How can a small helical binder cover exposed hydrophobic side chains while satisfying the polar groups between them? That is the problem posed by this Hpt domain-containing protein from Cohaesibacter, where leucine, isoleucine and phenylalanine share a site with hydroxyl groups, a charged arginine and accessible backbone.

The target sequence, possibly one domain of the protein: MIEQLRALIKRHCTTLGQELAEIDLSLTRLHCAGDQCQHIAIEAADRAHKVKGSSGTIGFNEISQSAAKLERYLKELGNTAGPITQEQEIRIEALFSDLKDLVEEASPEQSTLYDAQIPAFQNRK

The starting minibinder, 72 residues long: MSILELIRERIKKGDADSVVEAFELIKKALADGEDIEELEILLEEEKKNAPNPVQEELVEIFEKMVEEYKEQ

Structure prediction before any mutation:
Amino acid sequence: MIEQLRALIKRHCTTLGQELAEIDLSLTRLHCAGDQCQHIAIEAADRAHKVKGSSGTIGFNEISQSAAKLERYLKELGNTAGPITQEQEIRIEALFSDLKDLVEEASPEQSTLYDAQIPAFQNRK
Amino acid sequence: MSILELIRERIKKGDADSVVEAFELIKKALADGEDIEELEILLEEEKKNAPNPVQEELVEIFEKMVEEYKEQ
Repeated sequence: MIEQLRALIKRHCTTLGQELAEIDLSLTRLHCAGDQCQHIAIEAADRAHKVKGSSGTIGFNEISQSAAKLERYLKELGNTAGPITQEQEIRIEALFSDLKDLVEEASPEQSTLYDAQIPAFQNRK
Repeated sequence: MSILELIRERIKKGDADSVVEAFELIKKALADGEDIEELEILLEEEKKNAPNPVQEELVEIFEKMVEEYKEQ
């Protein structure tokens, strides 16, 4: 079991860059969206929500909390009429940059589950 | 509340501490001779309802834990 759990943790670290690239694409389209800004903001928030949940489940709490901040702001934009302002773009870029920095430094050993005692059918103290 | 319902709650909560508890509860349920078919149905339901691929893969690890027990 621990080998499979560690493999999952390692795959998560490997795929986080791809997940952020998908968020980045949504954020780029948000800039040019016109009357679709709210819809695209909600789609980007949904992507951030999945990063928050998956990272929290597998013990990457700082990444999870950073994704939650981005998700929350994008949901607020999705509920606000009108095009995105420059101030809003700057705030999105700051929140996304914070998340990106954490993901770039992520390693499997930072997971709270990496060294957890979770062996299938092994004795516990 | 039954041990099977405790397992479901831990999987639904889905934070890292709950994941550790779910492993321990599943091991205990198997050791105590709980209904394996009900546990398998529970795991299949939670896999279908998983909110992201990581949770889905985690439930697959729980399913393999049950399958390994059955092969003993």

All structures and outcomes here are computed, and none has been measured in the laboratory. Each trial makes one or more swaps in the binder and is compared with the reference, the best design so far.

## Trial 1: Phe23Leu and Ile61Val

Do Phe23Leu and Ile61Val together weaken the interaction with the target?

Prediction: Yes, greatly. In binder helix 2, Phe23 rests against target Ile118, whereas leucine only grazes target Met1 and Gln117. In helix 4, Val61 keeps target Gln4 but trades Leu8 for Met1, and binder Val54 also loses Leu8. The smaller side chains probably underfill the interface, though neither swap can be blamed alone.

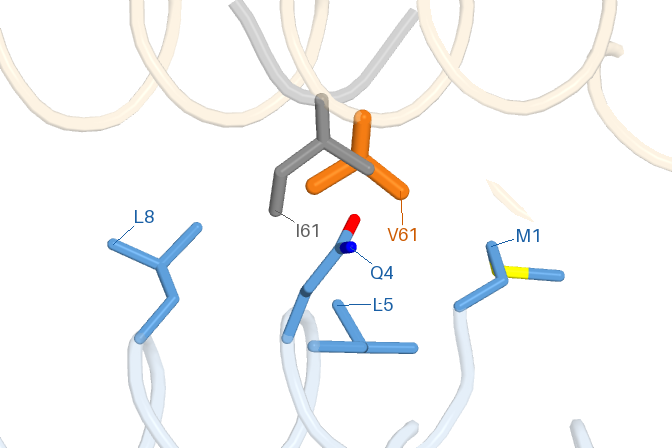
Ile61Val is shown with the old side chain gray, the new one orange, and target Met1, Gln4, Leu5 and Leu8 blue. Dashes in these pictures mark polar contacts in a single prediction; some don't hold up in repeat predictions, and the text doesn't count them.

## Trial 2: Val19Arg and Glu24Lys

Briefly, what do Val19Arg and Glu24Lys do to binding?

Prediction: They impair it severely. In the reference's helix 2, Val19 lies against target Leu113 and Glu24 has no steady partner. The variant cannot be placed reliably on the target. A charge at a hydrophobic contact is a plausible cause, but there are no new contacts to check.

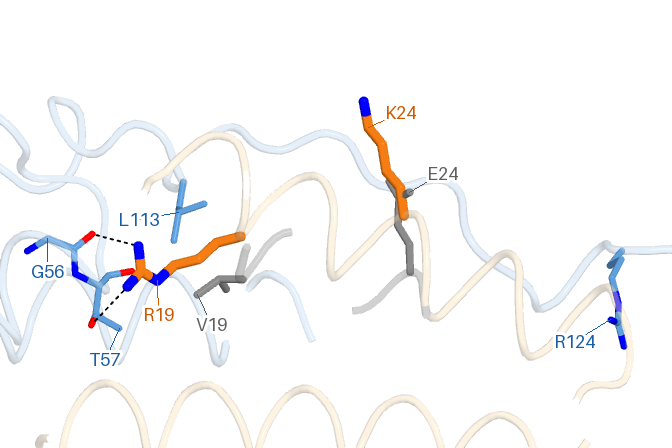
Val19Arg and Glu24Lys are shown with target Gly56, Thr57, Leu113 and Arg124.

## Trial 3: Phe23His

What is the binding outcome of Phe23His?

Prediction: A large reduction. Histidine keeps the contact with target Ile118 and adds Met1 and Pro119, while binder Val19 loses target Leu113. Touching more residues need not help: a smaller, more polar ring may suit these nonpolar neighbours poorly.

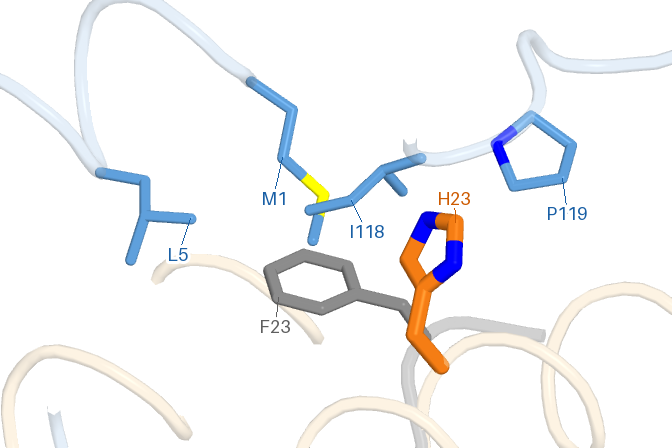
Phe23His is shown with target Met1, Leu5, Ile118 and Pro119.

## Trial 4: Leu58Thr

Does Leu58Thr weaken the interaction?

Prediction: Yes, sharply. Leu58, in binder helix 4, only brushes target Leu5, Leu8 and Thr57, and threonine sits just as lightly against Leu8, Thr57 and Ile58. Elsewhere, binder Val54 and Ile61 gain contacts, but Val19 and Val20 lose target Leu113 and Ile118, respectively. The cost may come from that shift, or from a hydroxyl in largely nonpolar surroundings.

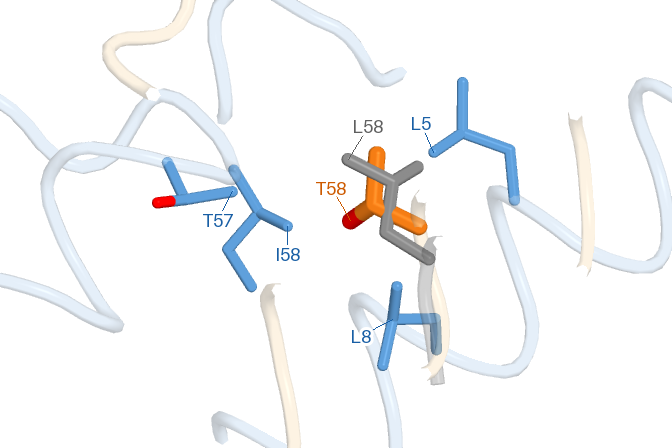
Leu58Thr is shown with target Leu5, Leu8, Thr57 and Ile58.

## Trial 5: Ala16Ile

In short, how does Ala16Ile affect binding?

Prediction: It impairs it. Ala16, in binder helix 2, touches target Leu113 and forms a backbone-to-backbone hydrogen bond with Gly56. Isoleucine keeps Leu113 and reaches target Ile58 and Gly59, but the bond disappears, perhaps because its bulk separates the backbones. Binder Val19 and Val20 also lose packing, while Phe23 and Glu24 gain some.

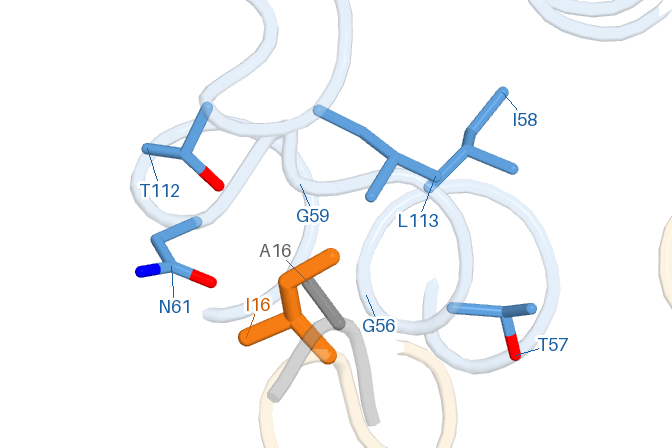
Ala16Ile is shown with target residues including Gly56, Ile58, Gly59 and Leu113.

## Trial 6: Glu24Tyr

What is the outcome of Glu24Tyr for binding?

Prediction: No meaningful shift. Neither side chain holds a steady target contact, which probably explains the tolerance. Binder Lys27 gains a hydrogen bond to the backbone of target Pro119 without evident benefit.

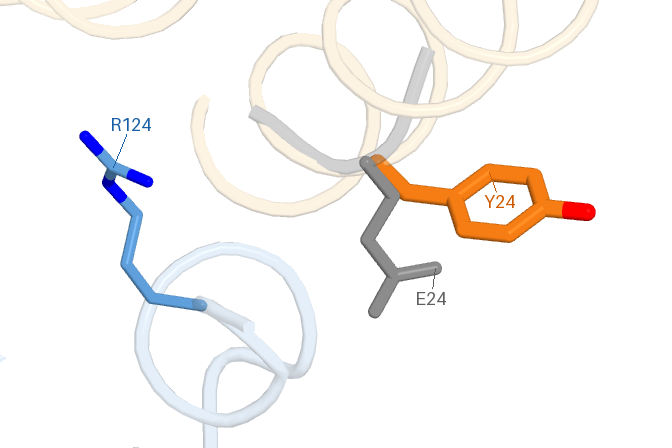
Glu24Tyr is shown with target Arg124.

## Trial 7: Leu58Phe and Glu68Ala

Do Leu58Phe and Glu68Ala loosen the interaction?

Prediction: Yes, drastically. Both original helix 4 residues touch the target only lightly, Leu58 at Leu5, Leu8 and Thr57, and Glu68 at Met1 and Gln4. The variant has no dependable bound arrangement, so contacts cannot explain the result. Crowding by the rigid ring is one possibility.

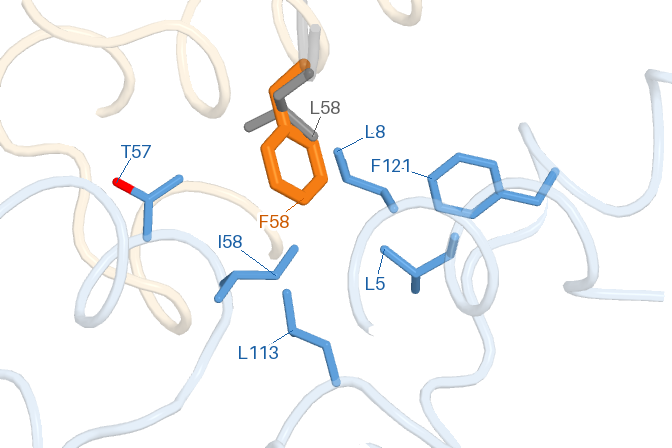
Leu58Phe is shown with target Leu5, Leu8, Thr57, Ile58, Leu113 and Phe121.

## Trial 8: Ile61Leu

Briefly, what does Ile61Leu do to binding?

Prediction: It improves it. Isoleucine lies against target Gln4 and Leu8, whereas leucine meets Met1, Gln4 and Leu5. The volume is unchanged, so branching farther from the backbone probably fits this target helix better.

Across the interface, binder Phe23 trades target Ile118 for Phe121, and binder Glu24 now touches target Ala120 and hydrogen-bonds to its backbone. Binder Val19 loses target Leu113, so that loss does not always signal a worse design. This variant replaces the starting design as the reference.

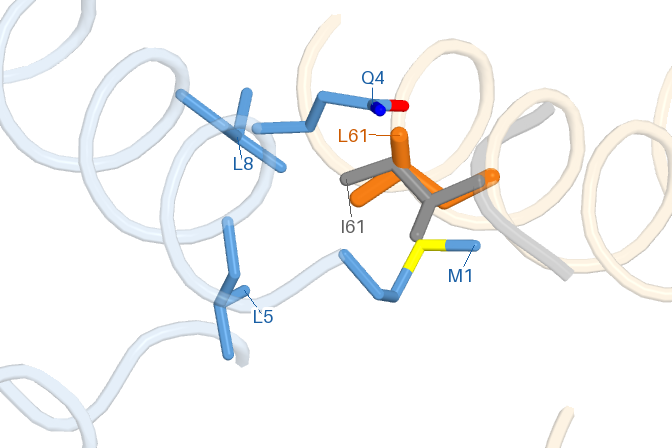
Ile61Leu is shown with target Met1, Gln4, Leu5 and Leu8.

## Trial 9: Phe23Tyr and Val54Asn

What is the binding outcome of Phe23Tyr with Val54Asn?

Prediction: A large reduction. Tyr23 keeps target Met1 but loses Phe121, and binder Glu24 lets go of target Pro119 and Ala120. Val54, in binder helix 4, nestles among target Leu8, His12, Ser54 and Ile58. Asparagine stays there, hydrogen-bonding to His12 and the Ser54 backbone. Those bonds may not repay the cost of stripping water from an amide, although either swap could be responsible.

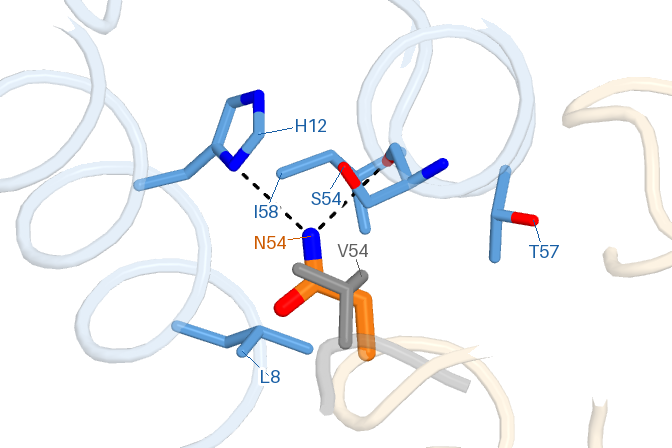
Val54Asn is shown with target Leu8, His12, Ser54, Thr57 and Ile58.

## Trial 10: Gly14Gln and Gln55Leu

Do Gly14Gln and Gln55Leu weaken the interaction?

Prediction: No, it tightens. Gly14, in a binder loop, already hydrogen-bonds through its backbone to target Thr57. Glutamine makes a backbone-to-backbone bond with Thr57 and adds packing against target Gly53. In helix 4, Leu55 gives up glutamine's hydrogen bond to Thr57 and merely skims it. The loop's gain may outweigh that loss, but neither swap is tested alone. Both join Leu61 in the reference.

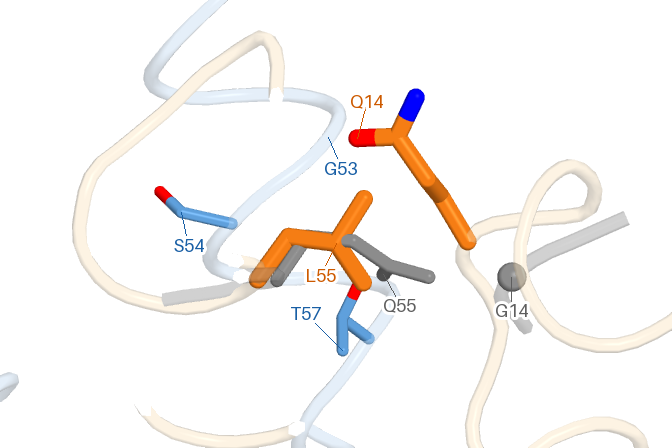
Gly14Gln and Gln55Leu are shown with target Gly53, Ser54 and Thr57.

## Trial 11: Ala16Leu

In short, how does Ala16Leu affect binding?

Prediction: It impairs it greatly. Leucine keeps target Leu113 and adds Thr112 but, like isoleucine, forfeits the backbone bond with Gly56. Binder Gln14 bonds differently to target Thr57, and binder Val20 loses target Ile118. Both larger residues suggest that position 16 must be small for the backbones to meet.

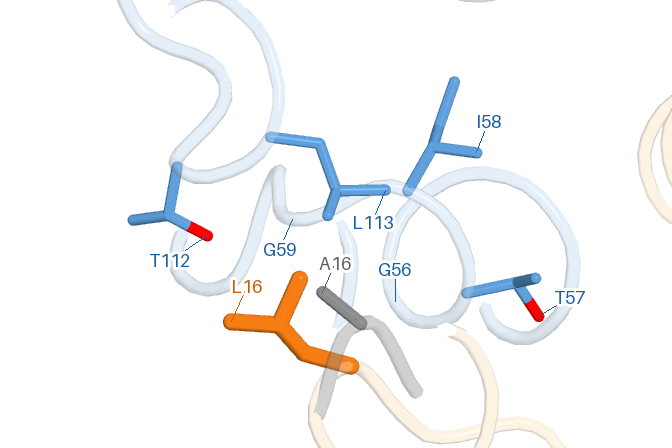
Ala16Leu is shown with target residues including Gly56, Thr57, Thr112 and Leu113.

## Trial 12: Leu58Val and Met65Gly

What happens to binding with Leu58Val and Met65Gly?

Prediction: No meaningful shift. Position 58 still touches the target lightly, while Gly65, also in helix 4, gives up methionine's packing against target Met1. Binder Phe23 and Ile26 gain contacts among target Ile118, Pro119 and Phe121, possibly compensating, though binder Val20 and Glu24 lose contacts. Valine resembles threonine in shape, hinting that polarity is the trouble in trial 4, but the reference differs and a second swap is involved.

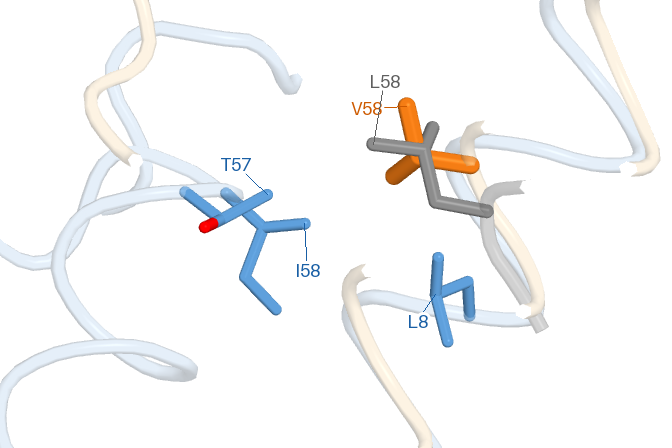
Leu58Val is shown with target Leu8, Thr57 and Ile58.

## Trial 13: Asp15Thr

Does Asp15Thr weaken the interaction?

Prediction: No, it is essentially unaffected. Either residue in this binder loop only grazes target Gly56 and Thr57, so the negative charge appears dispensable.

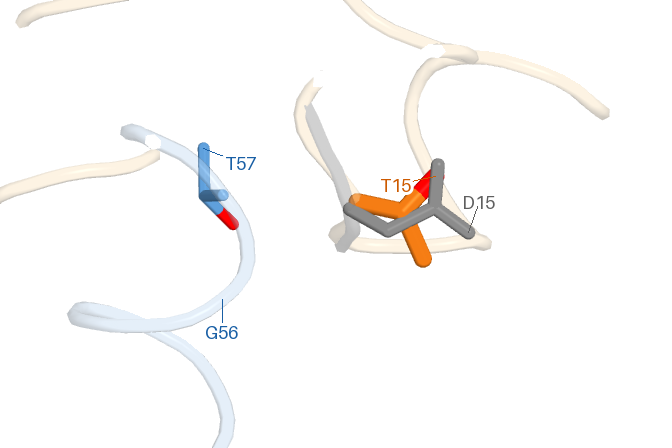
Asp15Thr is shown with target Gly56 and Thr57.

## Trial 14: Tyr69Trp

Briefly, what effect does Tyr69Trp have on binding?

Prediction: None to speak of. Neither ring at this helix 4 position makes lasting contact with the target, so the extra aromatic surface presumably goes unused.

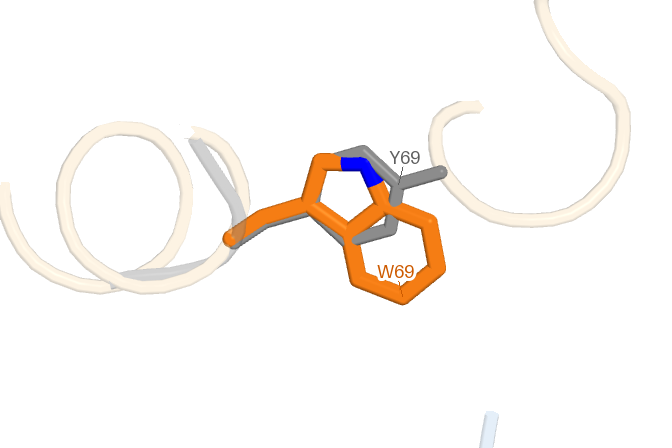
Tyr69Trp is shown with no target residue close enough to draw.

## Trial 15: Asp15Tyr and Met65Val

What is the binding outcome of Asp15Tyr with Met65Val?

Prediction: A large reduction. Tyr15 brushes target Gly56 and Thr57, as aspartate does, and also Asn61. Val65 retains the contact with target Met1. Binder Phe23 loses Met1, while binder Leu58 gains packing against target Leu8. These modest changes do not explain the drop or single out either swap.

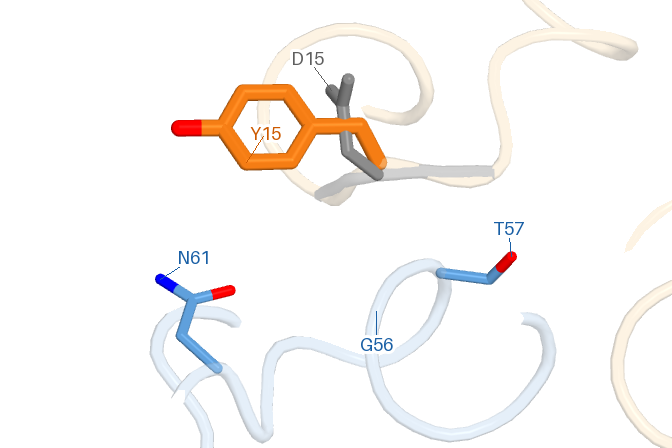
Asp15Tyr is shown with target Gly56, Thr57 and Asn61.

## Trial 16: Lys27His

Does Lys27His loosen the interaction?

Prediction: No, it stays much the same. Both side chains reach from helix 2 to target Ala120, and binder Phe23 regains target Ile118. Lysine's charge seems unnecessary for this contact.

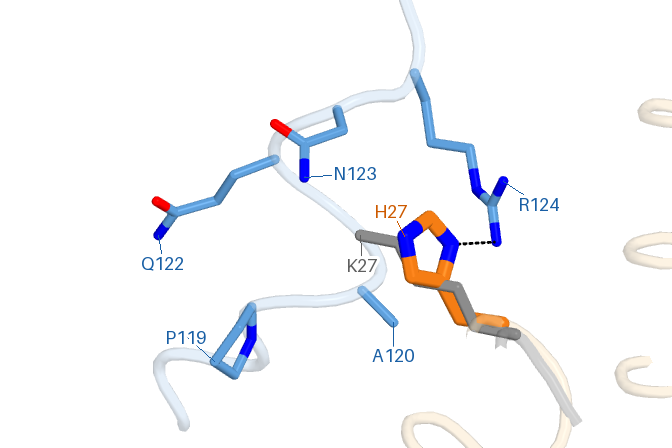
Lys27His is shown with target Pro119, Ala120, Gln122, Asn123 and Arg124.

## Trial 17: Gln14Ser and Leu58Glu

In short, how do Gln14Ser and Leu58Glu affect binding?

Prediction: They impair it. Ser14 still bonds through its backbone to target Thr57 but loses Gly53. Glu58 presses against target Leu8, which leucine only skims. Target Thr57 gains packing from binder Val54 and Leu55 but loses it from Val19. Reduced loop contact, a charge beside a leucine, or both could account for the decline.

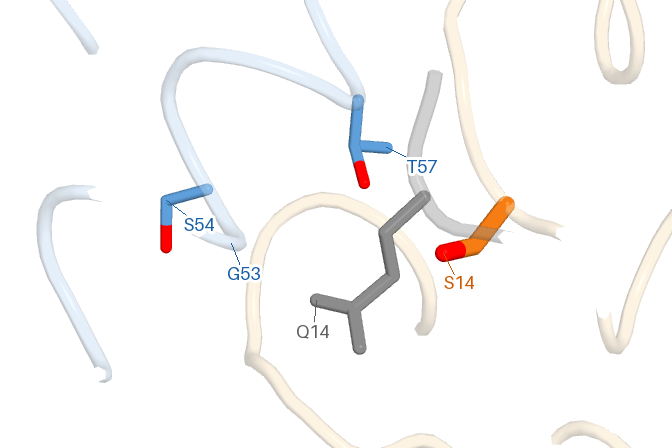
Gln14Ser is shown with target Gly53, Ser54 and Thr57.

## What the target wants

The best design carries Gly14Gln, Gln55Leu and Ile61Leu, and is predicted to bind far better than the start.

Its sequence: MSILELIRERIKKQDADSVVEAFELIKKALADGEDIEELEILLEEEKKNAPNPVLEELVELFEKMVEEYKEQ

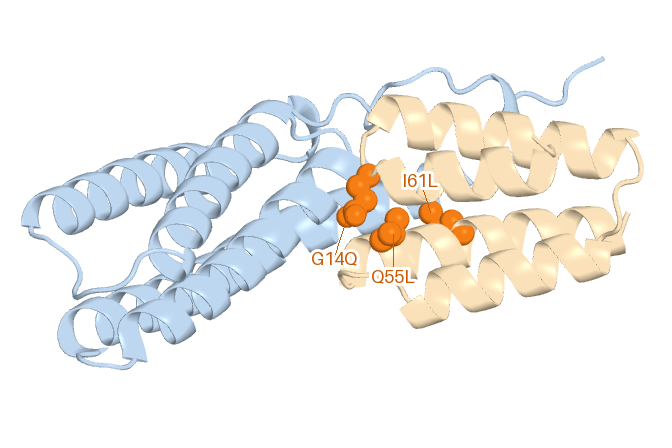
The final complex has the target pale blue and the binder pale orange, with the side chains from Gly14Gln, Gln55Leu and Ile61Leu as orange spheres.

The predictions favor close backbone pairing supported by fitted hydrophobic side chains. Binder Gln14 and Ala16 hydrogen-bond to the backbone of target Thr57 and Gly56, respectively. Position 16 does best small, and glutamine at 14 is supported only together with Leu55.

In binder helix 4, they favor leucine at 61, against target Met1, Gln4 and Leu5, and probably aliphatic residues at 54 and 58. In helix 2, they favor phenylalanine at 23, against target Met1 and Phe121. Binder Val19 and Val20 cover target Leu113 and Ile118, and binder Glu57 forms a salt bridge with target Arg11, though no trial isolates these contributions.

The predictions argue against bulk at 16, histidine at 23 and threonine at 58. Paired swaps add less certain warnings against leucine or tyrosine at 23, charge at 19 or 58, a ring at 15 or 58, and a polar residue at 54. The single swaps at binder positions 15, 24, 27 and 69 are tolerated but bring no predicted gain.